The target here is UPF0301 protein CMQ75_01420, and the binder is a 65-residue minibinder.

Target sequence: MSEENFFVNKFLFFQEKNQNDYFYNALVYIFEHNKNGALGVVMNKIIPISEEKIFKSLNIKTAKDQKHILNGGPVDINKLFVIHNQAEEKESLCVEKGLNLTSSIDVLKSIGQGKFNDQYKLALGYCGWDAGQLDYEVSKNSWLILDIDPLVVFERDPKDLVKEISGQVGYDIDKIQNSEIITKH

Starting binder: SSYSRAMEAILKREGVSPEQKELAFELFFIREEISNREDFDEDSPEYQELVDEFLDVLKELRKMQ

The two are predicted to dock like this:
């Protein structure tokens, strides 16, 4: 009961069909959810600016990677975060059997130098919810909760994640009416 | 407003000056313009100008901590 009220290590897909809503078509991974609030990152939207350009804007040495960064959310939108699966990283918020999140400058420099040997994605900004706010939004059916192996974020381009997850669950998560989604497993 | 949840997140940020909030809004809207234009030609002068503007705002916001 209590664990099922918190959505750490889950994907949440925004259900409201208002194309003008910030979260329209957003797939968010939850790194933290407790009585004090929640923290997540949008995984399926990019900022079409290369990692190289972002690192240069921060004066971080680069390995000339051409990947685009994630449009992670509206909070701290100037702050660069690393999403990764390196189990030994000590400055990360680590989700058991999930993804890790850090803003460590040392990790960022290691990535720029080509010395970070695990899977990663970069994001600008994150999503934050105050105490009870995510719980409220879920109670209003604003989010479809998806229990998917989170390593998929490293295996697919962000723009393909909704389609990939839809394939895994067996229906198109972006094309189902909200009432039907709530009654489906 | 159509981006009300994102704007509320920016407005609720504690320890941030009104000037920092204005830059955060500017950064947010540029980011949304270039991110939501999936047919945007990345080689076009229009795209490059938006990217340059984004990076300039990003740099300015970071100077303010």
């Amino acid at each position: 009961m209590s664990e099922e009220n918190f959505f750490v290590n889950k994907f949440l897909f925004f259900q409201e069909k208002n194309q003008n809503d910030y979260f329209y078509n957003a797939l968010v991974y939850i790194f933290e959810h407790n009585k004090n609030g929640a923290l997540g990152v949008v995984m399926n939207k990019i900022i079409p600016i290369s990692e190289e350009k972002i690192f240069k804007s921060l004066n971080i040495k680069t390995a000339k990677d051409q990947k685009h960064i994630l449009n992670g959310g509206p909070v701290d939108i100037n702050k660069l975060f690393v999403i990764h699966n390196q189990a030994e990283e000590k400055e990360s918020l680590c989700v058991e059997k999930g993804l890790n999140l850090t803003s460590s400058i040392d990790v960022l420099k290691s990535i720029g130098q080509g010395k970070f040997n695990d899977q990663y994605k970069l994001a600008l900004g994150y999503c934050g919810w105050d105490a009870g706010q995510l719980d409220y939004e879920v109670s209003k059916n604003s989010w479809l909760i998806l229990d998917i192996d989170p390593l998929v974020v490293f295996e697919r381009d962000p723009k393909d994640l909704v389609k990939e997850i839809s394939g895994q669950v067996g229906y198109d998560i972006d094309k189902i009416q909200n009432s039907e989604i709530i009654t489906k497993h | 407003s159509s981006y009300s949840r994102a704007m509320e997140a920016i407005l609720k940020r504690e320890g941030v000056s009104p000037e920092q909030k204005e830059l955060a809004f500017e950064l947010f809207f540029i980011r949304e313009e270039i991110s939501n234009r999936e047919d945007f030609d990345e080689d076009s002068p229009e795209y490059q100008e938006l990217v340059d503007e984004f990076l300039d705002v990003l740099k300015e916001l970071r100077k303010m901590q």

All structures and outcomes below are computed: each effect is read from how a structure prediction model judged the interface, and no experiment has confirmed any of them.

The first step made three swaps near the start of the binder: Tyr3 to His in the opening loop, and Ala6 to Ile and Ile10 to Trp in helix 1. Under these swaps, predicted affinity for the target held steady, so the starting design remained the running best. His3 still lay against target Tyr22, as Tyr3 had, and Ile6 added target Phe23 to Ala6's contacts with Tyr22 and Pro74. Against that, Trp10 lost Ile10's light touch on Pro74, Arg5 came off Phe23, and Lys12 lost its salt bridge with target Asp130. Gains and losses probably offset each other.

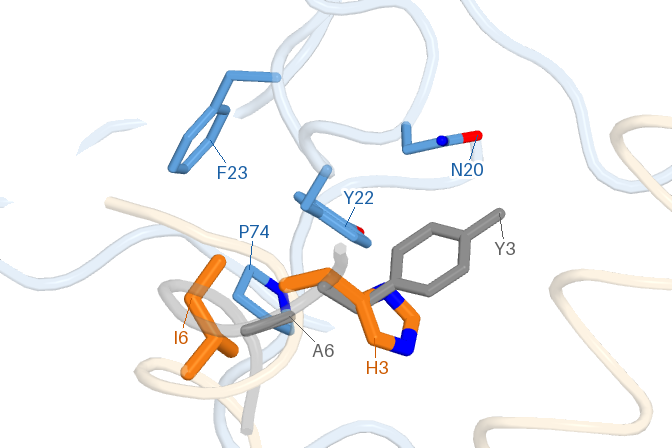
Close-up of Ala6 to Ile and Tyr3 to His, with the old side chains in gray, the new ones in orange and target residues Asn20, Tyr22, Phe23 and Pro74 in blue. Each close-up shows one of several predicted models, with close polar atoms joined by dashes; a bond that most other predictions lack is treated as absent in the text.

The next step combined Arg13 to Phe, in the loop after helix 1, Glu32 to Leu in helix 2, and Phe54 to Trp and Leu61 to Phe in helix 3. What this set did, basically, was reduce predicted binding by a large margin, and it was dropped. Arg13 had paired with target Asp76, Glu32 had hydrogen-bonded to Asn71 and touched Tyr22, Phe54 had sat on Ile49 and Leu124, and Leu61 had rested on Asn78. The model could not place the new version with confidence, so its contacts can't be read. Losing two charged side chains at polar contacts may have contributed.

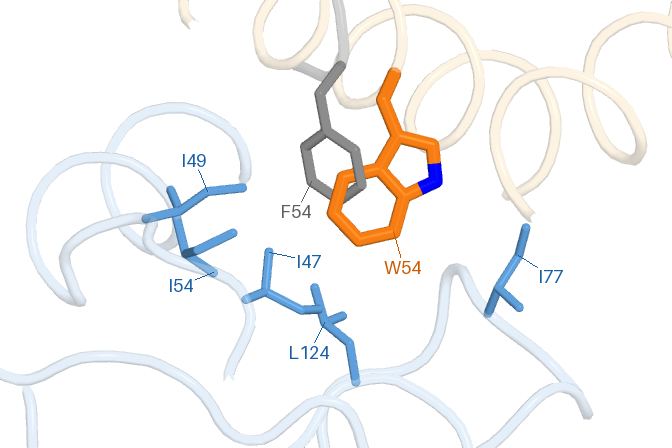
Close-up of Phe54 to Trp, with target residues Ile47, Ile49, Ile54, Ile77 and Leu124.

Two helix 2 swaps followed, Arg31 to Tyr and Ile34 to Val. The predicted affinity conferred by the pair trailed that of the running best by a wide margin, and neither was kept. Arg31 had been a busy residue, hydrogen-bonding to target Tyr22, Asn71 and the backbone of Gly73 and Leu124, while Ile34 packed against Pro48. Again no trustworthy placement came back. Tyrosine lacks arginine's positive charge and valine is smaller than isoleucine, so either change may have cost something.

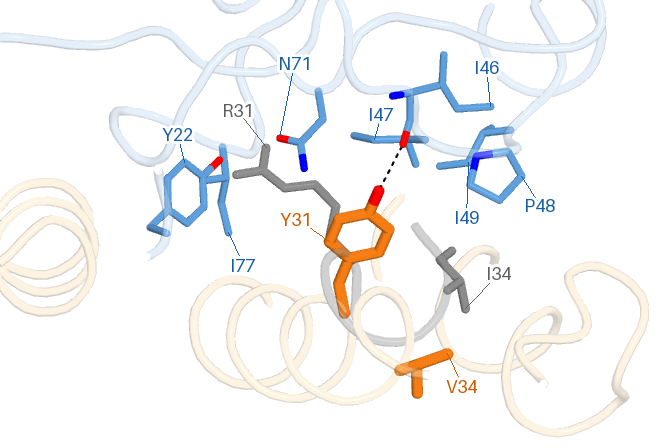
Close-up of Arg31 to Tyr and Ile34 to Val, with target residues Tyr22, Ile46, Ile47, Pro48, Ile49, Asn71 and Ile77.

Next came two threonines in helix 3, Val51 to Thr and Leu58 to Thr. Under this pair, affinity was predicted to hold steady, and the running best stayed put. Thr51 kept Val51's contact with target Ile49 and added a hydrogen bond to Lys53, while Thr58 stayed against Asn78 as Leu58 had. Arg31 traded its hydrogen bond to Tyr22 for one to the backbone of Ile77. Threonine is close to valine in size, which probably explains why position 51 took the swap easily.

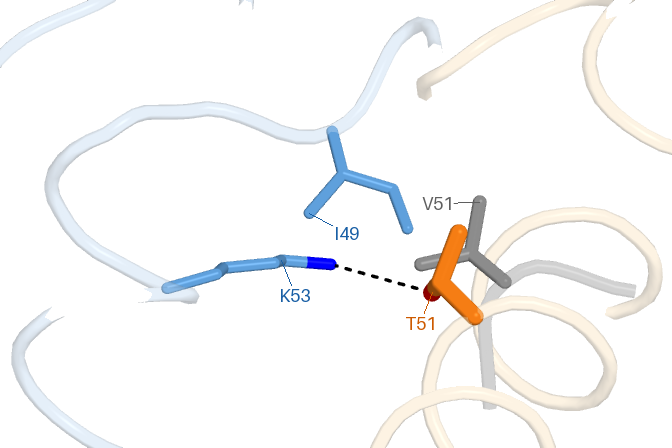
Close-up of Val51 to Thr, with target residues Ile49 and Lys53.

Then came a swap on its own, Arg13 to Glu, in the loop after helix 1. What it did, basically, was boost predicted binding, and Glu13 was carried forward into a new running best. The contacts don't explain this. Arg13 had formed a salt bridge with target Asp76, and Glu13 put a second negative charge close to that same residue, which on charge alone should have been a loss.

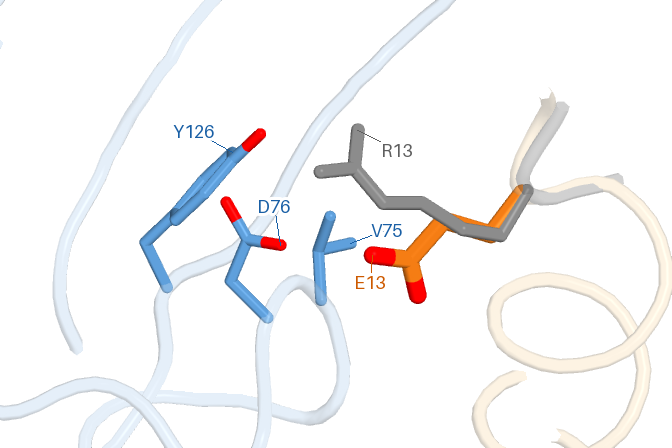
Close-up of Arg13 to Glu, with target residues Val75, Asp76 and Tyr126.

The step after that joined Tyr3 to Lys in the opening loop, Arg5 to Glu in helix 1, and Leu61 to Phe and Arg62 to Tyr in helix 3. The affinity conferred by the four together was predicted to trail that of the running best, and they were set aside. Lys3 lost the contact with target Tyr22. Arg5 had sat on Phe14 and Phe23 and paired with Asp21 and Glu137; Glu5 held none of this. Phe61 stayed on Asn78, and Tyr62 kept target Leu58 but exchanged hydrogen bonds to Ser57 and the backbone of Asn78 for one to the backbone of Leu80. Reversing the charge at position 5, opposite two acids, is a likely part of the cost.

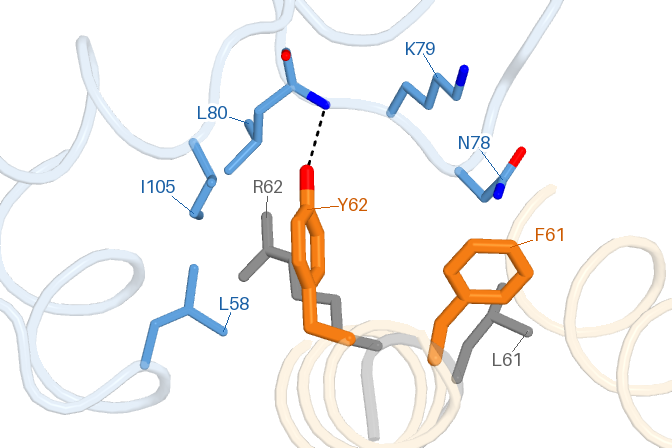
Close-up of Arg62 to Tyr and Leu61 to Phe, the old binder laid onto the new pose, with target residues Leu58, Asn78, Lys79, Leu80 and Ile105.

Another set of four paired Glu13 to Leu, in the loop, and Phe28 to Ile, in helix 2, with Leu58 to Ala and Arg62 to Ser in helix 3. Under this set, predicted affinity for the target went down, and the running best was unchanged. Leu13 made no lasting contact. Ile28 kept target Ile77 but lost Tyr22, Ala58 still met Asn78, and Ser62 held only a hydrogen bond to Asn78 where Arg62 had also reached Ser57 and Leu58. Three of the four new side chains were smaller, so thinner packing is a reasonable guess.

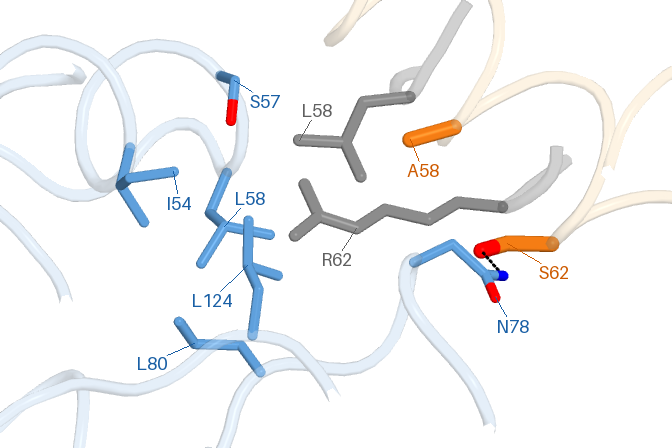
Close-up of Arg62 to Ser and Leu58 to Ala, with target residues Ile54, Ser57, Leu58, Asn78, Leu80 and Leu124.

A lone swap at the very first residue came next, Ser1 to Lys. What it did, basically, was leave predicted binding as it was, so serine stayed. Ser1 had made no lasting contact, and Lys1 lay against target Asn20. One added contact at the end of the chain was probably too little to matter.

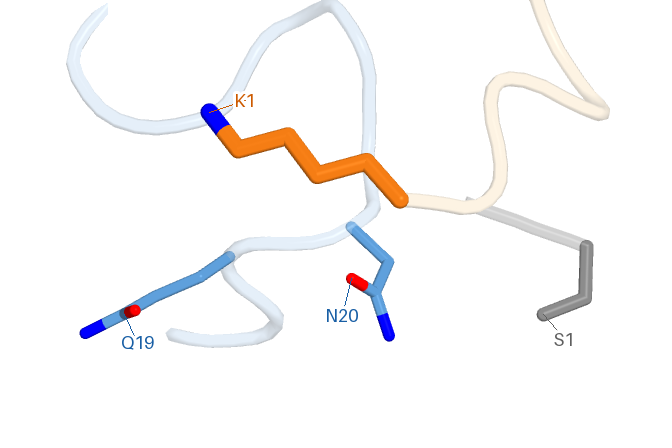
Close-up of Ser1 to Lys, the old binder laid onto the new pose, with target residues Gln19 and Asn20.

The following step made three swaps: Ala6 to Pro in helix 1, and Ile34 to Leu and Ser35 to Thr in helix 2. The predicted affinity conferred by the trio exceeded that of the running best, and all three were carried forward. Pro6 kept Ala6's contacts with target Tyr22 and Pro74. Leu34 reached Ile47 and Ile49 as well as Pro48, and Thr35 kept the hydrogen bond to the backbone of Ile46 while adding packing on Ile46 and a hydrogen bond to Asn71. The fuller contacts at 34 and 35 are the likeliest reason, though the swaps were not separated.

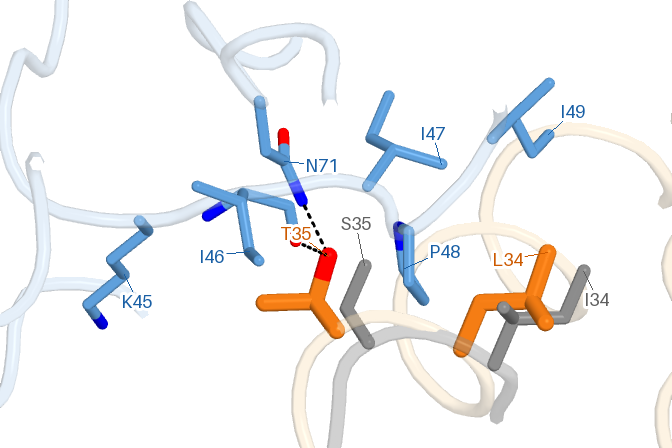
Close-up of Ser35 to Thr and Ile34 to Leu, with target residues Lys45, Ile46, Ile47, Pro48, Ile49 and Asn71.

Four swaps came next: Ser1 to Ala in the opening loop, Arg5 to Gln in helix 1, and Leu27 to His and Phe28 to Met in helix 2. Under this set, affinity was predicted to go down sharply, and none was kept. Gln5 only grazed target Asp21, Tyr22 and Phe23, where Arg5 had packed on Phe23 and paired with Glu137. His27 kept Ile77 but lost Asn78, and Met28 kept Ile77 but lost Tyr22. Glutamine has no charge to offer Glu137, which may be part of the loss.

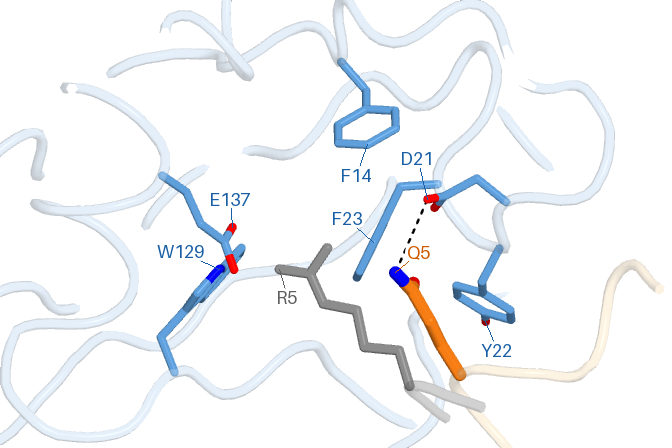
Close-up of Arg5 to Gln, with target residues Phe14, Asp21, Tyr22, Phe23, Trp129 and Glu137.

The next step revisited three positions with Pro6 to Phe, Leu34 to Ile and Thr35 to Asn. What these did together, basically, was reduce predicted binding by a large amount, and the running best stood. Phe6 shifted from target Tyr22 to Ile77 while keeping Pro74. Ile34 fell back to Pro48 alone, and Asn35 made only glancing contact where Thr35 had packed and hydrogen-bonded. Asparagine is more polar than threonine and lacks its methyl group, which probably suits the spot beside Ile46 less well.

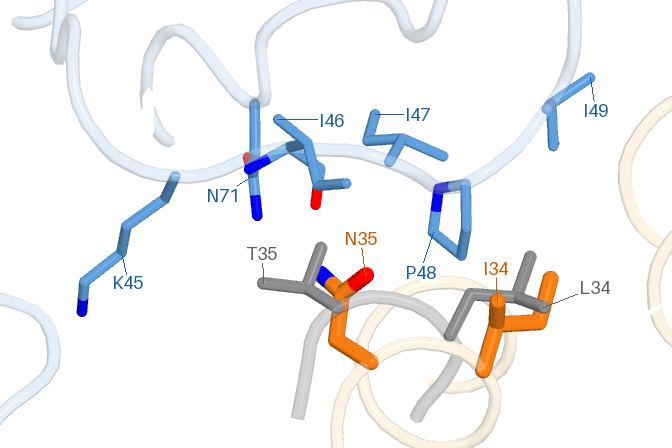
Close-up of Thr35 to Asn and Leu34 to Ile, with target residues Lys45, Ile46, Ile47, Pro48, Ile49 and Asn71.

Thr35 to Lys, in helix 2, was then tried with Leu55 to Gly, in helix 3. The predicted affinity conferred by the pair trailed that of the running best by a long way, and both were dropped. Thr35 had been held by target Ile46 and Asn71, and Leu55 had lain on Lys53. The model gave no reliable placement for the new side chains. Glycine has no side chain with which to replace leucine's contact, and lysine is much longer than threonine, so both swaps are suspect.

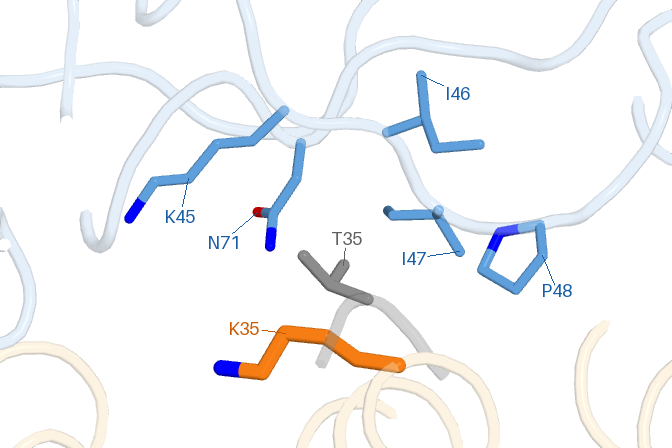
Close-up of Thr35 to Lys, with target residues Lys45, Ile46, Ile47, Pro48 and Asn71.

Two more helix 2 swaps followed, Ala24 to Gly and Glu32 to Trp. Under this pair, predicted affinity for the target dropped heavily, and the running best was kept. Gly24 brushed target Ile77 just as Ala24 had. Trp32 held nothing, whereas Glu32 had touched Tyr22 and hydrogen-bonded to Asn71. Tyr3 also came away from Tyr22, and Lys12 from Asp130. Tryptophan's bulk and lack of charge probably fit poorly here.

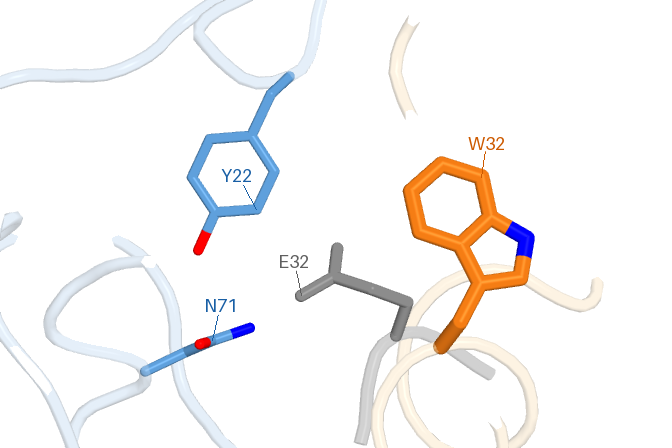
Close-up of Glu32 to Trp, with target residues Tyr22 and Asn71.

Tyr3 to Met, in the opening loop, came next with Ala9 to Val in helix 1 and Glu13 to Gln in the loop after it. What the three did, basically, was leave predicted binding as it was, and none was carried forward. Met3 moved from target Tyr22 to Asp21, Val9 settled on Val75, and Gln13 no longer sat near Asp76 in any lasting way. Lys12 lost its salt bridge with Asp130. The small gain at Val9 may have balanced that loss.

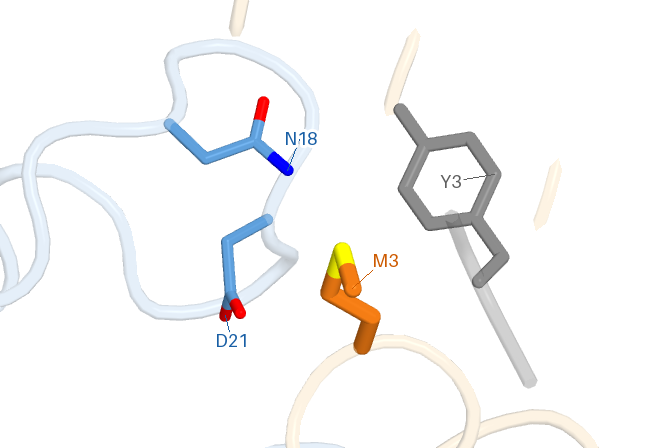
Close-up of Tyr3 to Met, the old binder laid onto the new pose, with target residues Asn18 and Asp21.

The step that followed paired Arg5 to Phe, in helix 1, with Leu34 to Glu, in helix 2. The affinity conferred by the two was predicted to trail that of the running best by a large margin, and neither stayed. Arg5 had paired with target Glu137, and Leu34 had covered Ile47, Pro48 and Ile49. No dependable placement came back. A charged glutamate among those greasy residues is a probable cause, as is the loss of arginine's charge.

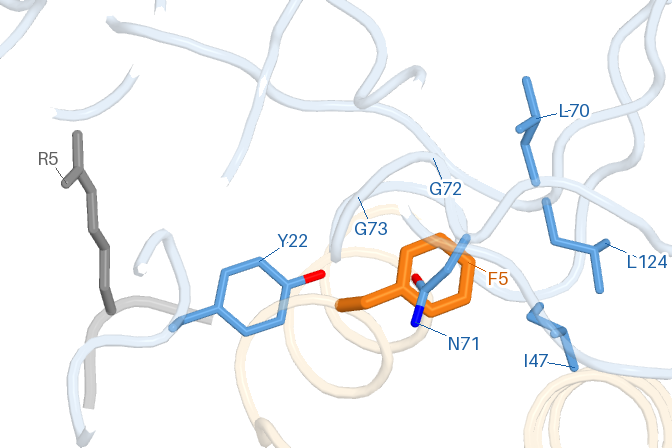
Close-up of Arg5 to Phe, the variant laid onto the earlier design's pose, with target residues Tyr22, Ile47, Leu70, Asn71, Gly72, Gly73 and Leu124.

Ser2 to Asp, in the opening loop, was then joined with Glu49 to Arg, in helix 3. Under the pair, predicted affinity for the target went up, and both swaps entered the running best. Residue 2 kept its backbone-to-backbone hydrogen bond with target Asn20 and gained one with Tyr22, and Asp2 also packed on Asn20. Position 49 made no lasting contact before or after. The extra hold at position 2 may have helped, but the swaps were not tested apart.

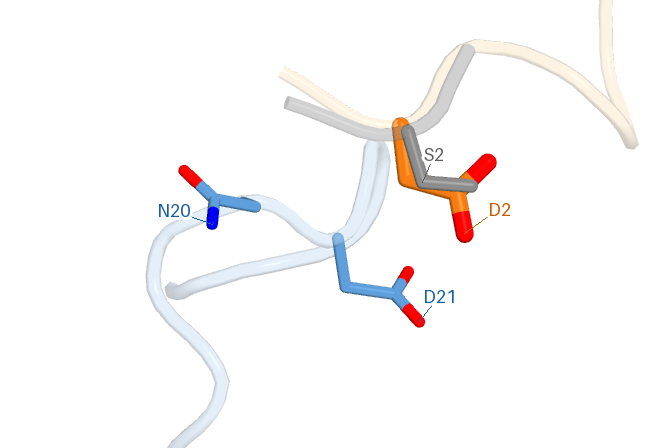
Close-up of Ser2 to Asp, with target residues Asn20 and Asp21.

Four swaps came together next: Ser1 to Lys in the opening loop, Val16 to Lys in the loop between helices 1 and 2, Arg31 to Ser in helix 2, and Arg62 to Lys in helix 3. What they did, basically, was boost predicted binding, and all four were carried forward. Lys16 formed a salt bridge with target Asp76 and a hydrogen bond to Asn78, where Val16 had touched nothing. Ser31 kept only Ile47 of Arg31's many contacts, Lys62 kept Leu58 but lost its hydrogen bonds, and Lys1 sat near the like-charged Lys45. The new charge pair at 16 probably outweighed the losses.

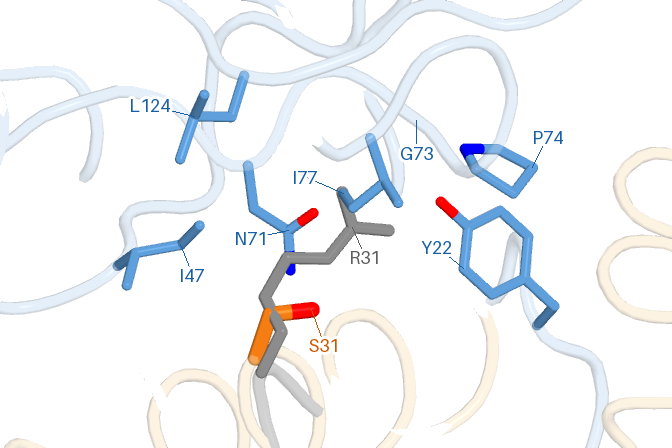
Close-up of Arg31 to Ser, with target residues Tyr22, Ile47, Asn71, Gly73, Pro74, Ile77 and Leu124.

Another step swapped Arg37 to Ile and Phe40 to Pro, both in the loop between helices 2 and 3, and Gln65 to Glu at the end of the chain. The predicted affinity conferred by the three equaled that of the running best, which therefore stood. Pro40 picked up target Pro48, which Phe40 had not touched. Ile37 made no lasting contact, and Glu65 grazed Asn78 as Gln65 had. These positions probably sit too far toward the edge to count for much.

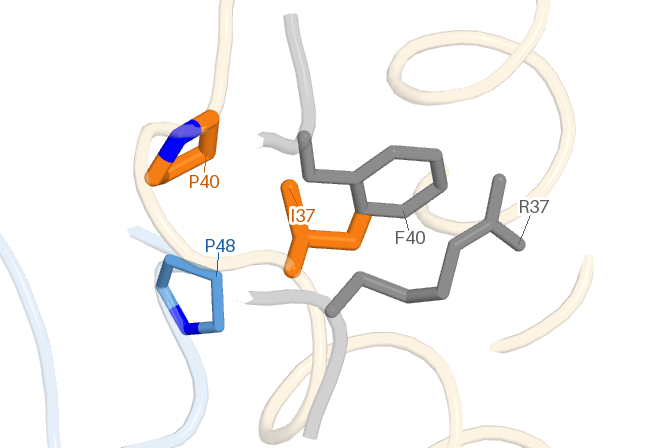
Close-up of Phe40 to Pro and Arg37 to Ile, with target residue Pro48.

The overall best was the design carrying Lys1, Asp2, Pro6, Glu13, Lys16, Ser31, Leu34, Thr35, Arg49 and Lys62, predicted to bind far better than the starting one.

Best design: KDYSRPMEAILKEEGKSPEQKELAFELFFISEELTNREDFDEDSPEYQRLVDEFLDVLKELKKMQ

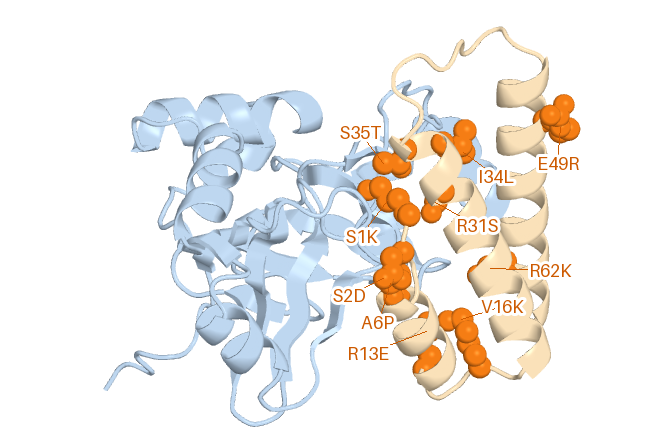
The whole final complex, with the target in pale blue, the binder in pale orange, and the side chains that differ from the start as orange spheres.

What this target wants from a binder, as far as the predictions go, is a greasy core with well-placed polar contacts around it. In helix 2, position 34 favors leucine against target Pro48 and Ile49; valine, isoleucine and glutamate there all appeared in sets that lost heavily. Position 35 favors threonine, small enough to pack on Ile46 and still hydrogen-bond, over asparagine or lysine. Phe28 and Glu32 both meet Tyr22, and every set that replaced either one was predicted to do worse. In helix 3, Phe54 and Leu55 cover Ile54 and its neighbors and are best left large and greasy, while position 51 seems to accept valine or threonine.

Charge matters at the rim. Arg5 faces Glu137, and glutamate, glutamine and phenylalanine there all came in losing sets. Lysine at 16 suits Asp76. Glutamate at 13 is the one gain shown by a swap on its own, although its contacts don't say why. Serine at 31 was tolerated in a winning set, so arginine's many hydrogen bonds there were not essential. The main things to avoid are charge against the greasy patch around Ile47 to Ile49, and bulky aromatics at 6 or 32. Most of these swaps were tried in company, so the lessons about single positions remain tentative.